# Fitting a nanobody to a Fido domain

The nanobody covers a mostly helical surface of a Fido domain-containing protein from Halobacteria, where leucine, tryptophan and histidine side chains lie among charged ones. All structures and shifts in binding described here come from computation, and none has been checked by experiment.

Target sequence: MSDELPTAKEILATHELVEEHWDLKYRGTRVAAPRLKFKRLLRRVSESEPVYPRAAALLREIATEHYFEDGNKRTAWLTMRDYLDRHGEKPADTGETAVQVMKRIRRFDTEELAIWLVTGDLDHDKLEP

Starting nanobody: DVQLVESGGGLVQAGGSLRLSCAASGFTSSGDDMYWGRQAPGKGREWVSGISHDGSRTYYADSVKGRFTISRDNAKNTLYLQMNNLKPEDTALYYCARFEDSPIPYIYWGQGTQVTVSS

Modelled complex:
């Protein structure tokens, strides 16, 4: 399988969809030069191995780095899902646990998230309030 | 299973019109928002238009405003895109998408229908 990371333009377009779908009150990016920032993000992501380590890196980076005024977690999830879809893969967990992981995503590093995406395994103590 | 099947694509001369349809089937949460997207050869995917679950809100990319009209018939689970005054740059694979409303959303894609606009 060839690796096919999204482009900066695609990540921005995904966020625009999130803004429109949820009619977000706070819109746009929080960063100057957003296309450059996303190119740098993609370079960092490419330092991980395809496929799941890169998916996890995309997910964590976009969810936590506040590139957008709102909708960061939903944009992160959609970007990660699209990346996996391009490679014929699916995350192991798409139910209520995934919602809880996203709410507490800062508690997990990229390696833990990659394992979770492959197997569904994670430290459930990190999901406690 | 969610299935999305597009139809109505084809070859048309610039200035012409086409009407695309997308038939949806399978169990999903009812009333999801739906969208049309397109992808030209060698280019990234772009969103074209969207419509809310009840039809009360519509969205159009700037490149198609005034030329394309999205609509839906919820009784038939069918999404439509009326495309008027077509231009060669509208040439693309057009696909419909159903957007799952969730904190961890997913997009269900159709296979697409080819639109080719000759000059």
């Amino acid at each position: 399988m060839s690796d096919e990371l999204p482009t900066a333009k695609e990540i921005l377009a995904t966020h625009e969809l999130v803004e429109e779908h949820w009619d977000l009150k706070y819109r746009g990016t929080r960063v100057a030069a957003p296309r450059l920032k996303f190119k740098r993000l993609l370079r960092r992501v490419s330092e991980s191995e395809p496929v799941y380590p890169r998916a996890a890196a995309l997910l964590r980076e976009i969810a936590t780095e506040h590139y957008f005024e709102d909708g960061n977690k939903r944009t992160a999830w959609l970007t990660m899902r699209d990346y996996l879809d391009r490679h014929g893969e699916k995350p192991a967990d798409t139910g209520e646990t995934a919602v809880q992981v996203m709410k507490r995503i800062r508690r997990f590093d990229t390696e833990e998230l990659a394992i979770w995406l492959v197997t569904g395994d994670l430290d459930h103590d990190k999901l406690e309030p | 299973d969610v299935q999305l099947v597009e139809s109505g694509g084809g070859l048309v001369q610039a200035g012409g019109s086409l009407r695309l349809s997308c038939a949806a089937s399978g169990f999903t949460s009812s009333g999801d928002d739906m969208y049309w997207g397109r992808q030209a050869p060698g280019k990234g995917r772009e969103w074209v238009s969207g419509i809310s679950h009840d039809g009360s809100r519509t969205y159009y990319a700037d490149s198609v405003k005034g030329r394309f009209t999205i609509s839906r018939d919820n009784a038939k689970n069918t999404l439509y895109l009326q495309m008027n005054n077509l231009k060669p740059e509208d040439t693309a694979l057009y696909y419909c998408a159903r957007f799952e409303d969730s904190p961890i959303p997913y997009i269900y894609w159709g296979q697409g229908t080819q639109v080719t606009v000759s000059s």

Numbering runs sequentially along each chain, without an antibody scheme. Target residues are marked as such, and all others belong to the binder. Each mutant is made from, and compared with, the parent, meaning the best design so far.

## 1. What does glutamine in place of Tyr106 do?

Predicted binding is about the same, and the parent stays. In the CDR3 loop, tyrosine lies against target Arg81 and Asp85 and hydrogen-bonds to the latter. Glutamine keeps only the arginine contact, and Asp33 loses its hydrogen bond to target His21. Neither bond appears essential.

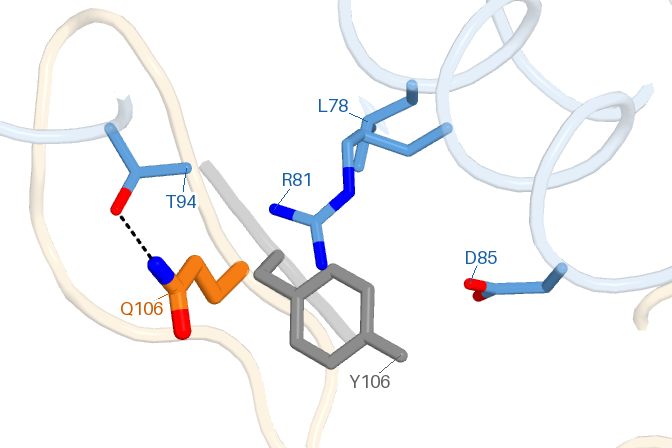
Glutamine (orange) in place of Tyr106 (gray), with target Leu78, Arg81, Asp85 and Thr94 in blue. In every panel, a dashed line is a polar contact in that particular model; the text follows the consensus of the predictions, so the two can differ.

## 2. What about aspartate in place of Pro105 and glutamate in place of Tyr106?

This mutant is a far poorer predicted binder and is dropped. In CDR3, Pro105 nestles against target Trp22, Arg74, Trp77 and Leu78, while Tyr106 meets target Arg81 and Asp85. The mutant cannot be placed reliably, so its contacts are unknown. Two new negative charges may suit this partly hydrophobic patch badly.

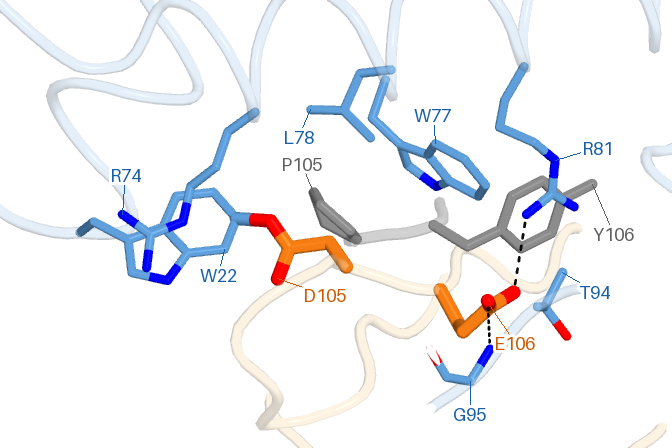
Aspartate and glutamate in place of Pro105 and Tyr106, with target Trp22, Trp77 and Arg81.

## 3. How does lysine in place of Asp101 fare?

Expected affinity hardly moves, so the parent is kept. This CDR3 aspartate hydrogen-bonds to target Trp22, whereas lysine rests against target His21 and Trp22. Pro103 also loses contact with target Val99. A negative charge seems unnecessary here.

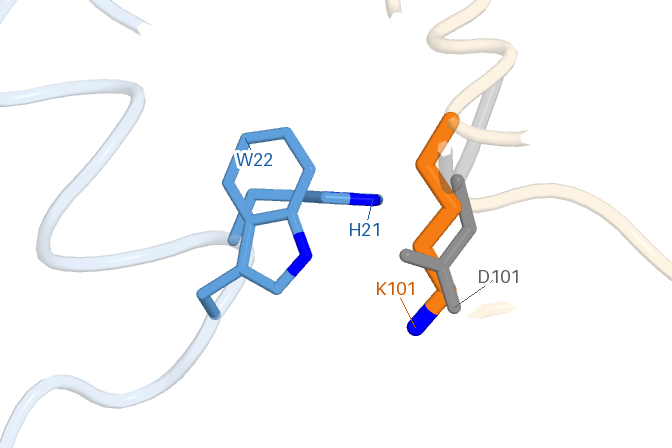
Lysine in place of Asp101, with target His21 and Trp22.

## 4. What follows from valine in place of Ile104?

The mutant is predicted to bind about as tightly as the parent, which stays. Isoleucine, in CDR3, touches target Trp77, Thr94, Ala98 and Val99. The shorter valine gives up the threonine but adds a backbone hydrogen bond to the tryptophan, while Asp33 loses its bond to target His21. Keeping most of the hydrophobic contact may be enough.

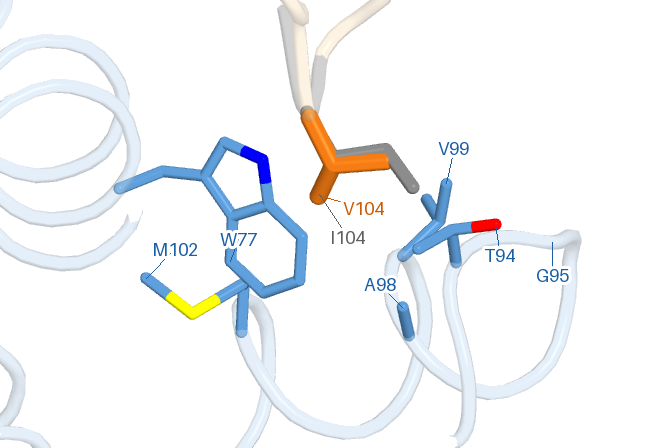
Valine in place of Ile104, with target Trp77, Thr94, Ala98 and Val99.

## 5. What do threonines in place of Ser102 and Pro103 do?

Predicted binding is reduced, and both CDR3 changes are discarded. Ser102 only grazes target Trp22 and Arg74, and its replacement makes no lasting contact. Position 103 touches target Val99 either way, and Asp101 gains packing against target Trp22. These contacts do not explain the loss, though altered loop shape might.

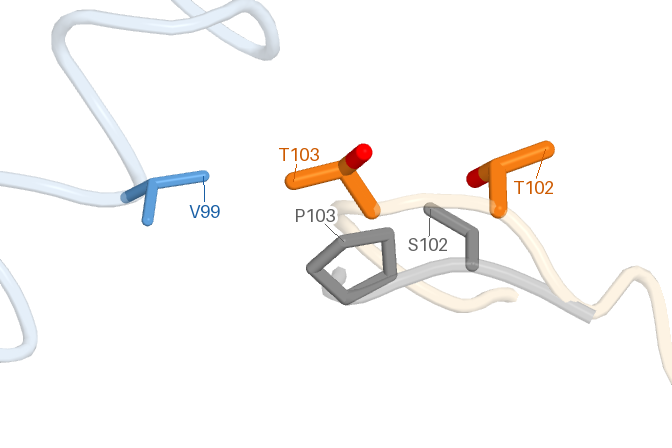
Threonines in place of Ser102 and Pro103, with target Val99 and the parent overlaid on the new pose.

## 6. What about leucine in place of Phe99 and asparagine in place of Pro105?

The pair is expected to reduce affinity sharply and is not kept. Phe99, in CDR3, spans target Leu17, His21, Trp22 and Leu78, sharing the last two with Pro105. No dependable bound structure emerges for the mutant. Hydrophobic packing may be disrupted, but neither change can be blamed alone.

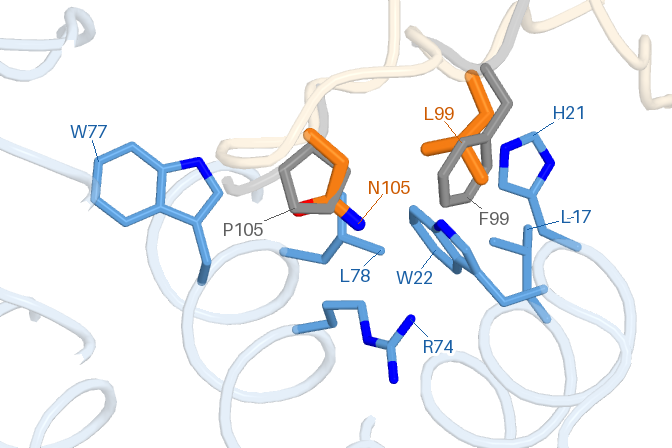
Leucine and asparagine in place of Phe99 and Pro105, with target Leu17, Trp22, Trp77 and Leu78.

## 7. How does serine in place of Asp101 fare?

This mutant is predicted to bind far more tightly and becomes the parent. The hydrogen bond from position 101 moves from target Trp22 to target His21. Framework Trp47 gains a hydrogen bond to the backbone of target Ala13, Ile107 reaches target Leu17, and Pro103 shifts from target Val99 to target Gly95.

Lysine also removes the negative charge, without benefit, so serine's small size and neutral hydroxyl may be what lets the interface settle.

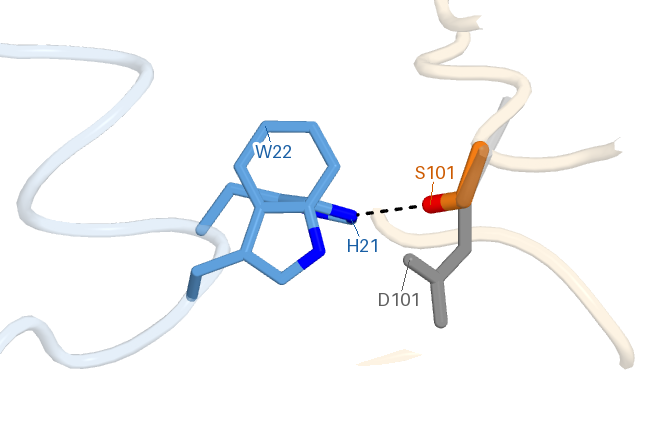
Serine in place of Asp101, with target His21 and Trp22.

## 8. What do lysine in place of Asp33 and valine in place of Tyr35 do?

Predicted binding is greatly reduced, so the parent stays. In CDR1, lysine still touches target His21 but now hydrogen-bonds to its backbone. Valine scarcely reaches target Leu17, where tyrosine rests. Hydrogen bonds from Trp47 to target Ala13 and from Tyr59 to target Glu16 also disappear. The lost ring, the reversed charge or both could be responsible.

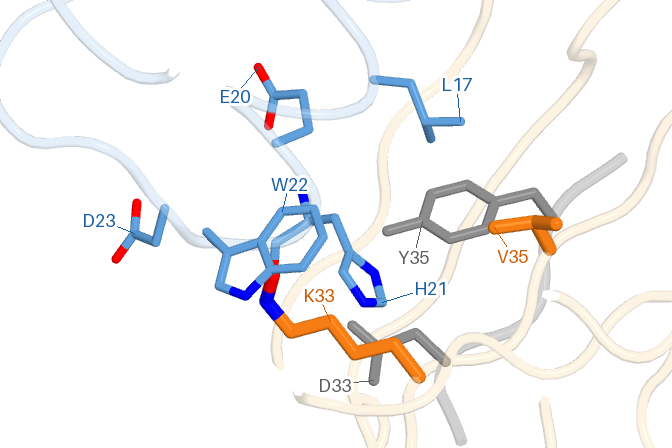
Lysine and valine in place of Asp33 and Tyr35, with target Leu17, Glu20 and His21.

## 9. What about valine in place of Phe99 and tyrosine in place of Ser101?

The result is expected to be a much weaker binder and is set aside. In the parent, Phe99 covers target Leu17, His21, Trp22 and Leu78, and Ser101 hydrogen-bonds to that histidine. The mutant's placement is too uncertain to assign contacts. Valine may be too short, or tyrosine too bulky.

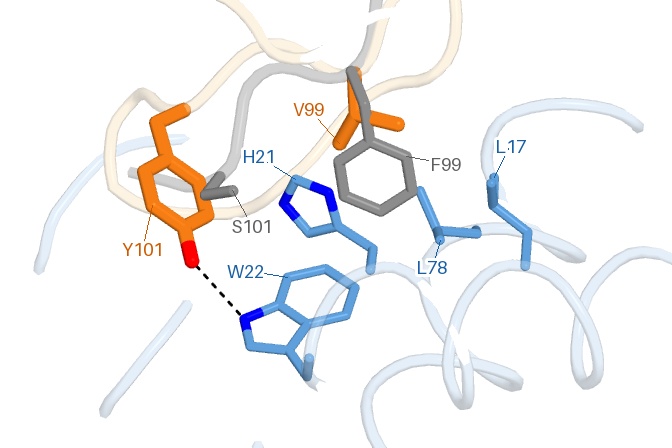
Valine and tyrosine in place of Phe99 and Ser101, with target Leu17, His21, Trp22 and Leu78.

## 10. What does tryptophan in place of Tyr35 do?

Predicted binding is essentially unchanged, and tyrosine stays. The larger ring keeps target Leu17 and adds target Glu20. Tyr59 gains packing against target Glu16, as does Ser101 against target His21 and Trp22, but Ile107 leaves target Leu17. Extra contacts need not mean higher predicted affinity.

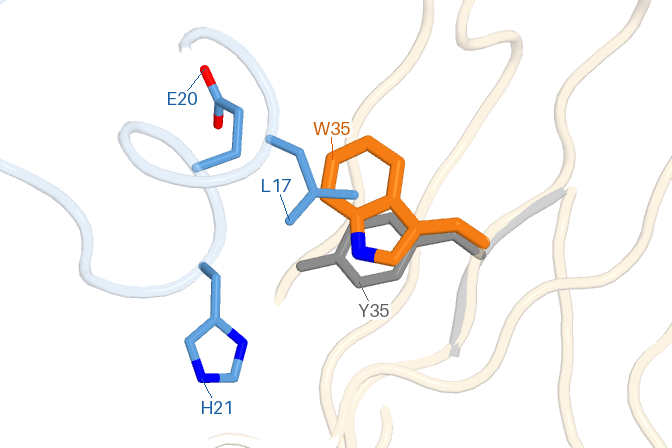
Tryptophan in place of Tyr35, with target Leu17, Glu20 and His21.

## 11. How does glycine in place of Tyr35 fare?

This mutant is a poorer predicted binder and is dropped. Lacking a side chain, glycine loses target Leu17. Trp47 loses its bond to target Ala13, and Pro103 slips from target Gly95 back to target Val99. Since tryptophan is tolerated, position 35 seems to benefit from a broad ring against the leucine.

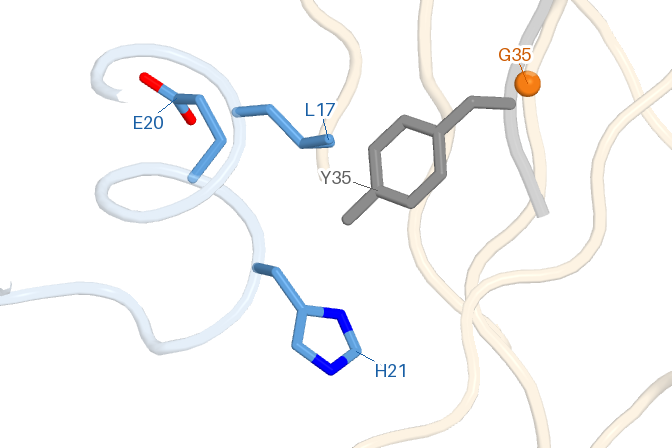
Glycine in place of Tyr35, with target Leu17, Glu20 and His21.

## 12. What about leucine in place of Phe99 and methionine in place of Ile104?

Together they are expected to enhance affinity, and this mutant becomes the parent. Leucine keeps target His21 and Trp22 but gives up target Leu17 and Leu78. Methionine, like isoleucine, touches target Trp77, Thr94, Ala98 and Val99.

The contacts do not explain the gain. Flexible methionine may fit more snugly, but neither change is tested alone. Leucine's acceptance here hints that asparagine is the greater problem in mutant 6, although the parents differ.

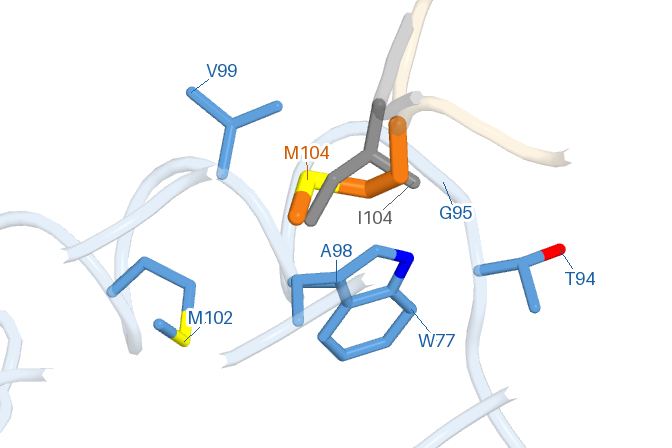
Methionine in place of Ile104, with target Trp77, Thr94, Ala98 and Val99.

## 13. What follows from asparagine in place of Ser30?

Expected affinity stays about level, and the change is not kept. Neither residue at this CDR1 position holds a lasting contact with the target, which probably explains the indifference.

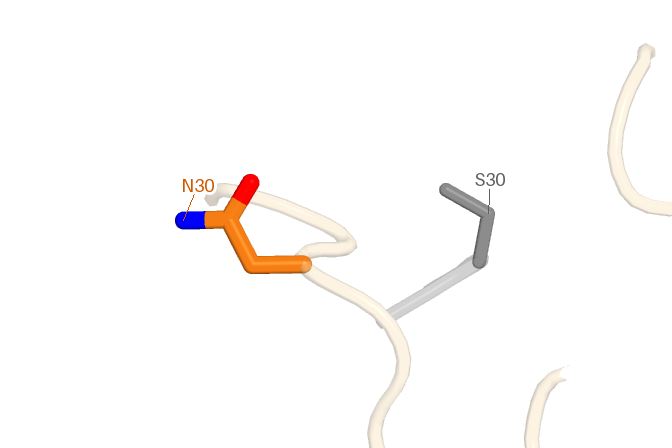
Asparagine in place of Ser30, with the parent overlaid on the new pose and no target residue close enough to draw.

## 14. What does phenylalanine in place of Pro105 do?

The mutant is predicted to bind far more weakly, so proline stays. Both residues touch target Trp22, Trp77 and Leu78 and make a backbone hydrogen bond to target Trp77. Phenylalanine adds target Arg74, and Met104 gains a backbone-to-backbone bond with target Thr94. The loss is not evident from these contacts, but proline's ring may hold CDR3 in a suitable shape.

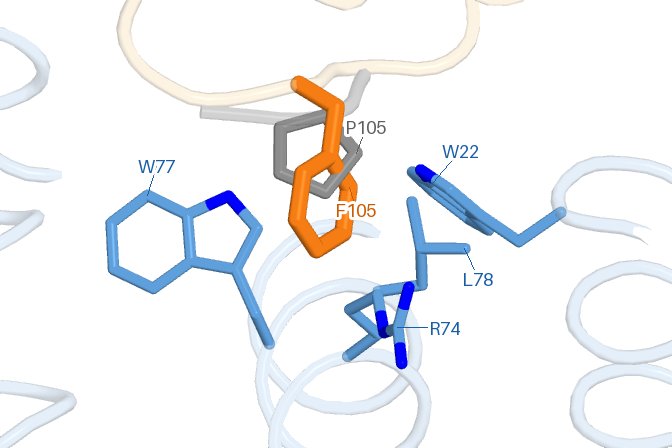
Phenylalanine in place of Pro105, with target Trp22, Arg74, Trp77 and Leu78.

## 15. How does tryptophan in place of Pro105 fare?

Predicted binding is greatly reduced, and the parent stands. Tryptophan keeps proline's contacts, adding packing against target Arg74 and a backbone hydrogen bond to target Arg81. Tyr106, however, no longer lies against target Asp85. The bulky ring may strain the loop.

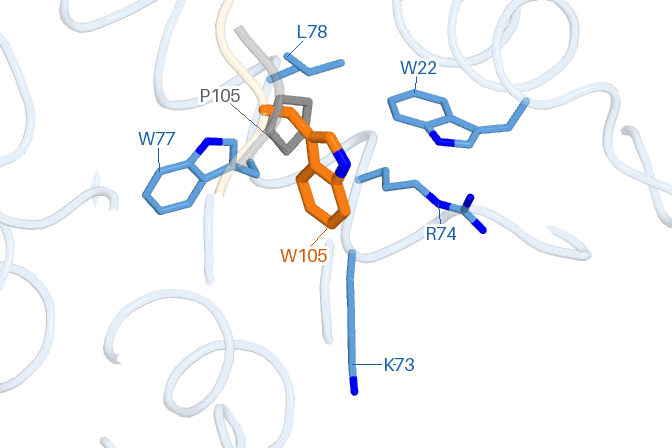
Tryptophan in place of Pro105, with target Trp22, Arg74, Trp77 and Leu78.

## 16. What about methionine in place of Pro105?

This mutant is a far poorer predicted binder and is discarded. Methionine retains proline's packing and backbone hydrogen bond, and also reaches target Arg74. That a flexible hydrophobic chain fares like the aromatic rings suggests that proline's compactness and rigidity matter.

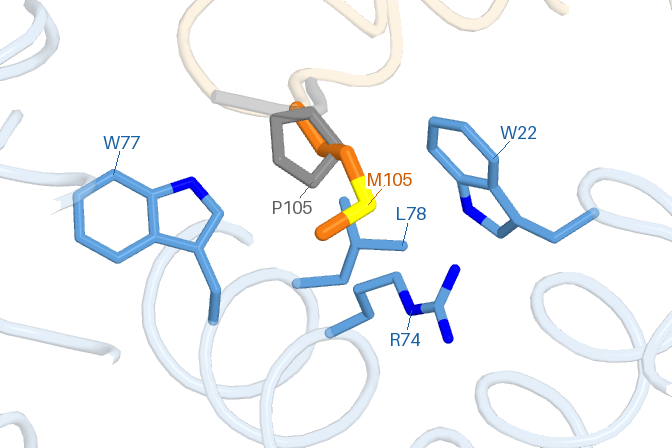
Methionine in place of Pro105, with target Trp22, Arg74, Trp77 and Leu78.

## What this target wants from a binder

The best design is mutant 12, with leucine in place of Phe99, serine in place of Asp101 and methionine in place of Ile104. It is predicted to bind far more tightly than the starting nanobody, through a confidently modelled interface.

Final sequence: DVQLVESGGGLVQAGGSLRLSCAASGFTSSGDDMYWGRQAPGKGREWVSGISHDGSRTYYADSVKGRFTISRDNAKNTLYLQMNNLKPEDTALYYCARLESSPMPYIYWGQGTQVTVSS

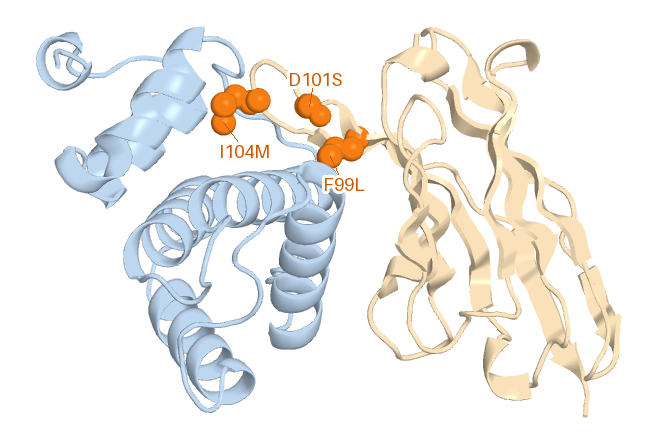
The final complex, with the target pale blue, the binder pale orange and the changed side chains as orange spheres.

The predictions favor a largely hydrophobic CDR3, with proline at 105 against target Trp22, Trp77 and Leu78, and a small, neutral serine at 101 bonding to target His21. They also favor Leu99 and Met104 as a pair, the former beside target His21 and Trp22 and the latter over target Trp77, Ala98 and Val99. In CDR1, they prefer an aromatic ring at 35 against target Leu17.

Further modelled support, never varied here, comes from Arg45's salt bridge with target Asp82 and from hydrogen bonds joining Trp47 to target Ala13 and Tyr59 to target Glu16. Positions 30 and 106 tolerate the neutral polar changes tried.

The predictions argue against replacing Pro105, even for extra contacts, and against stripping the ring from position 35. They also disfavor three pairs: threonines at 102 and 103, lysine at 33 with valine at 35, and valine at 99 with tyrosine at 101.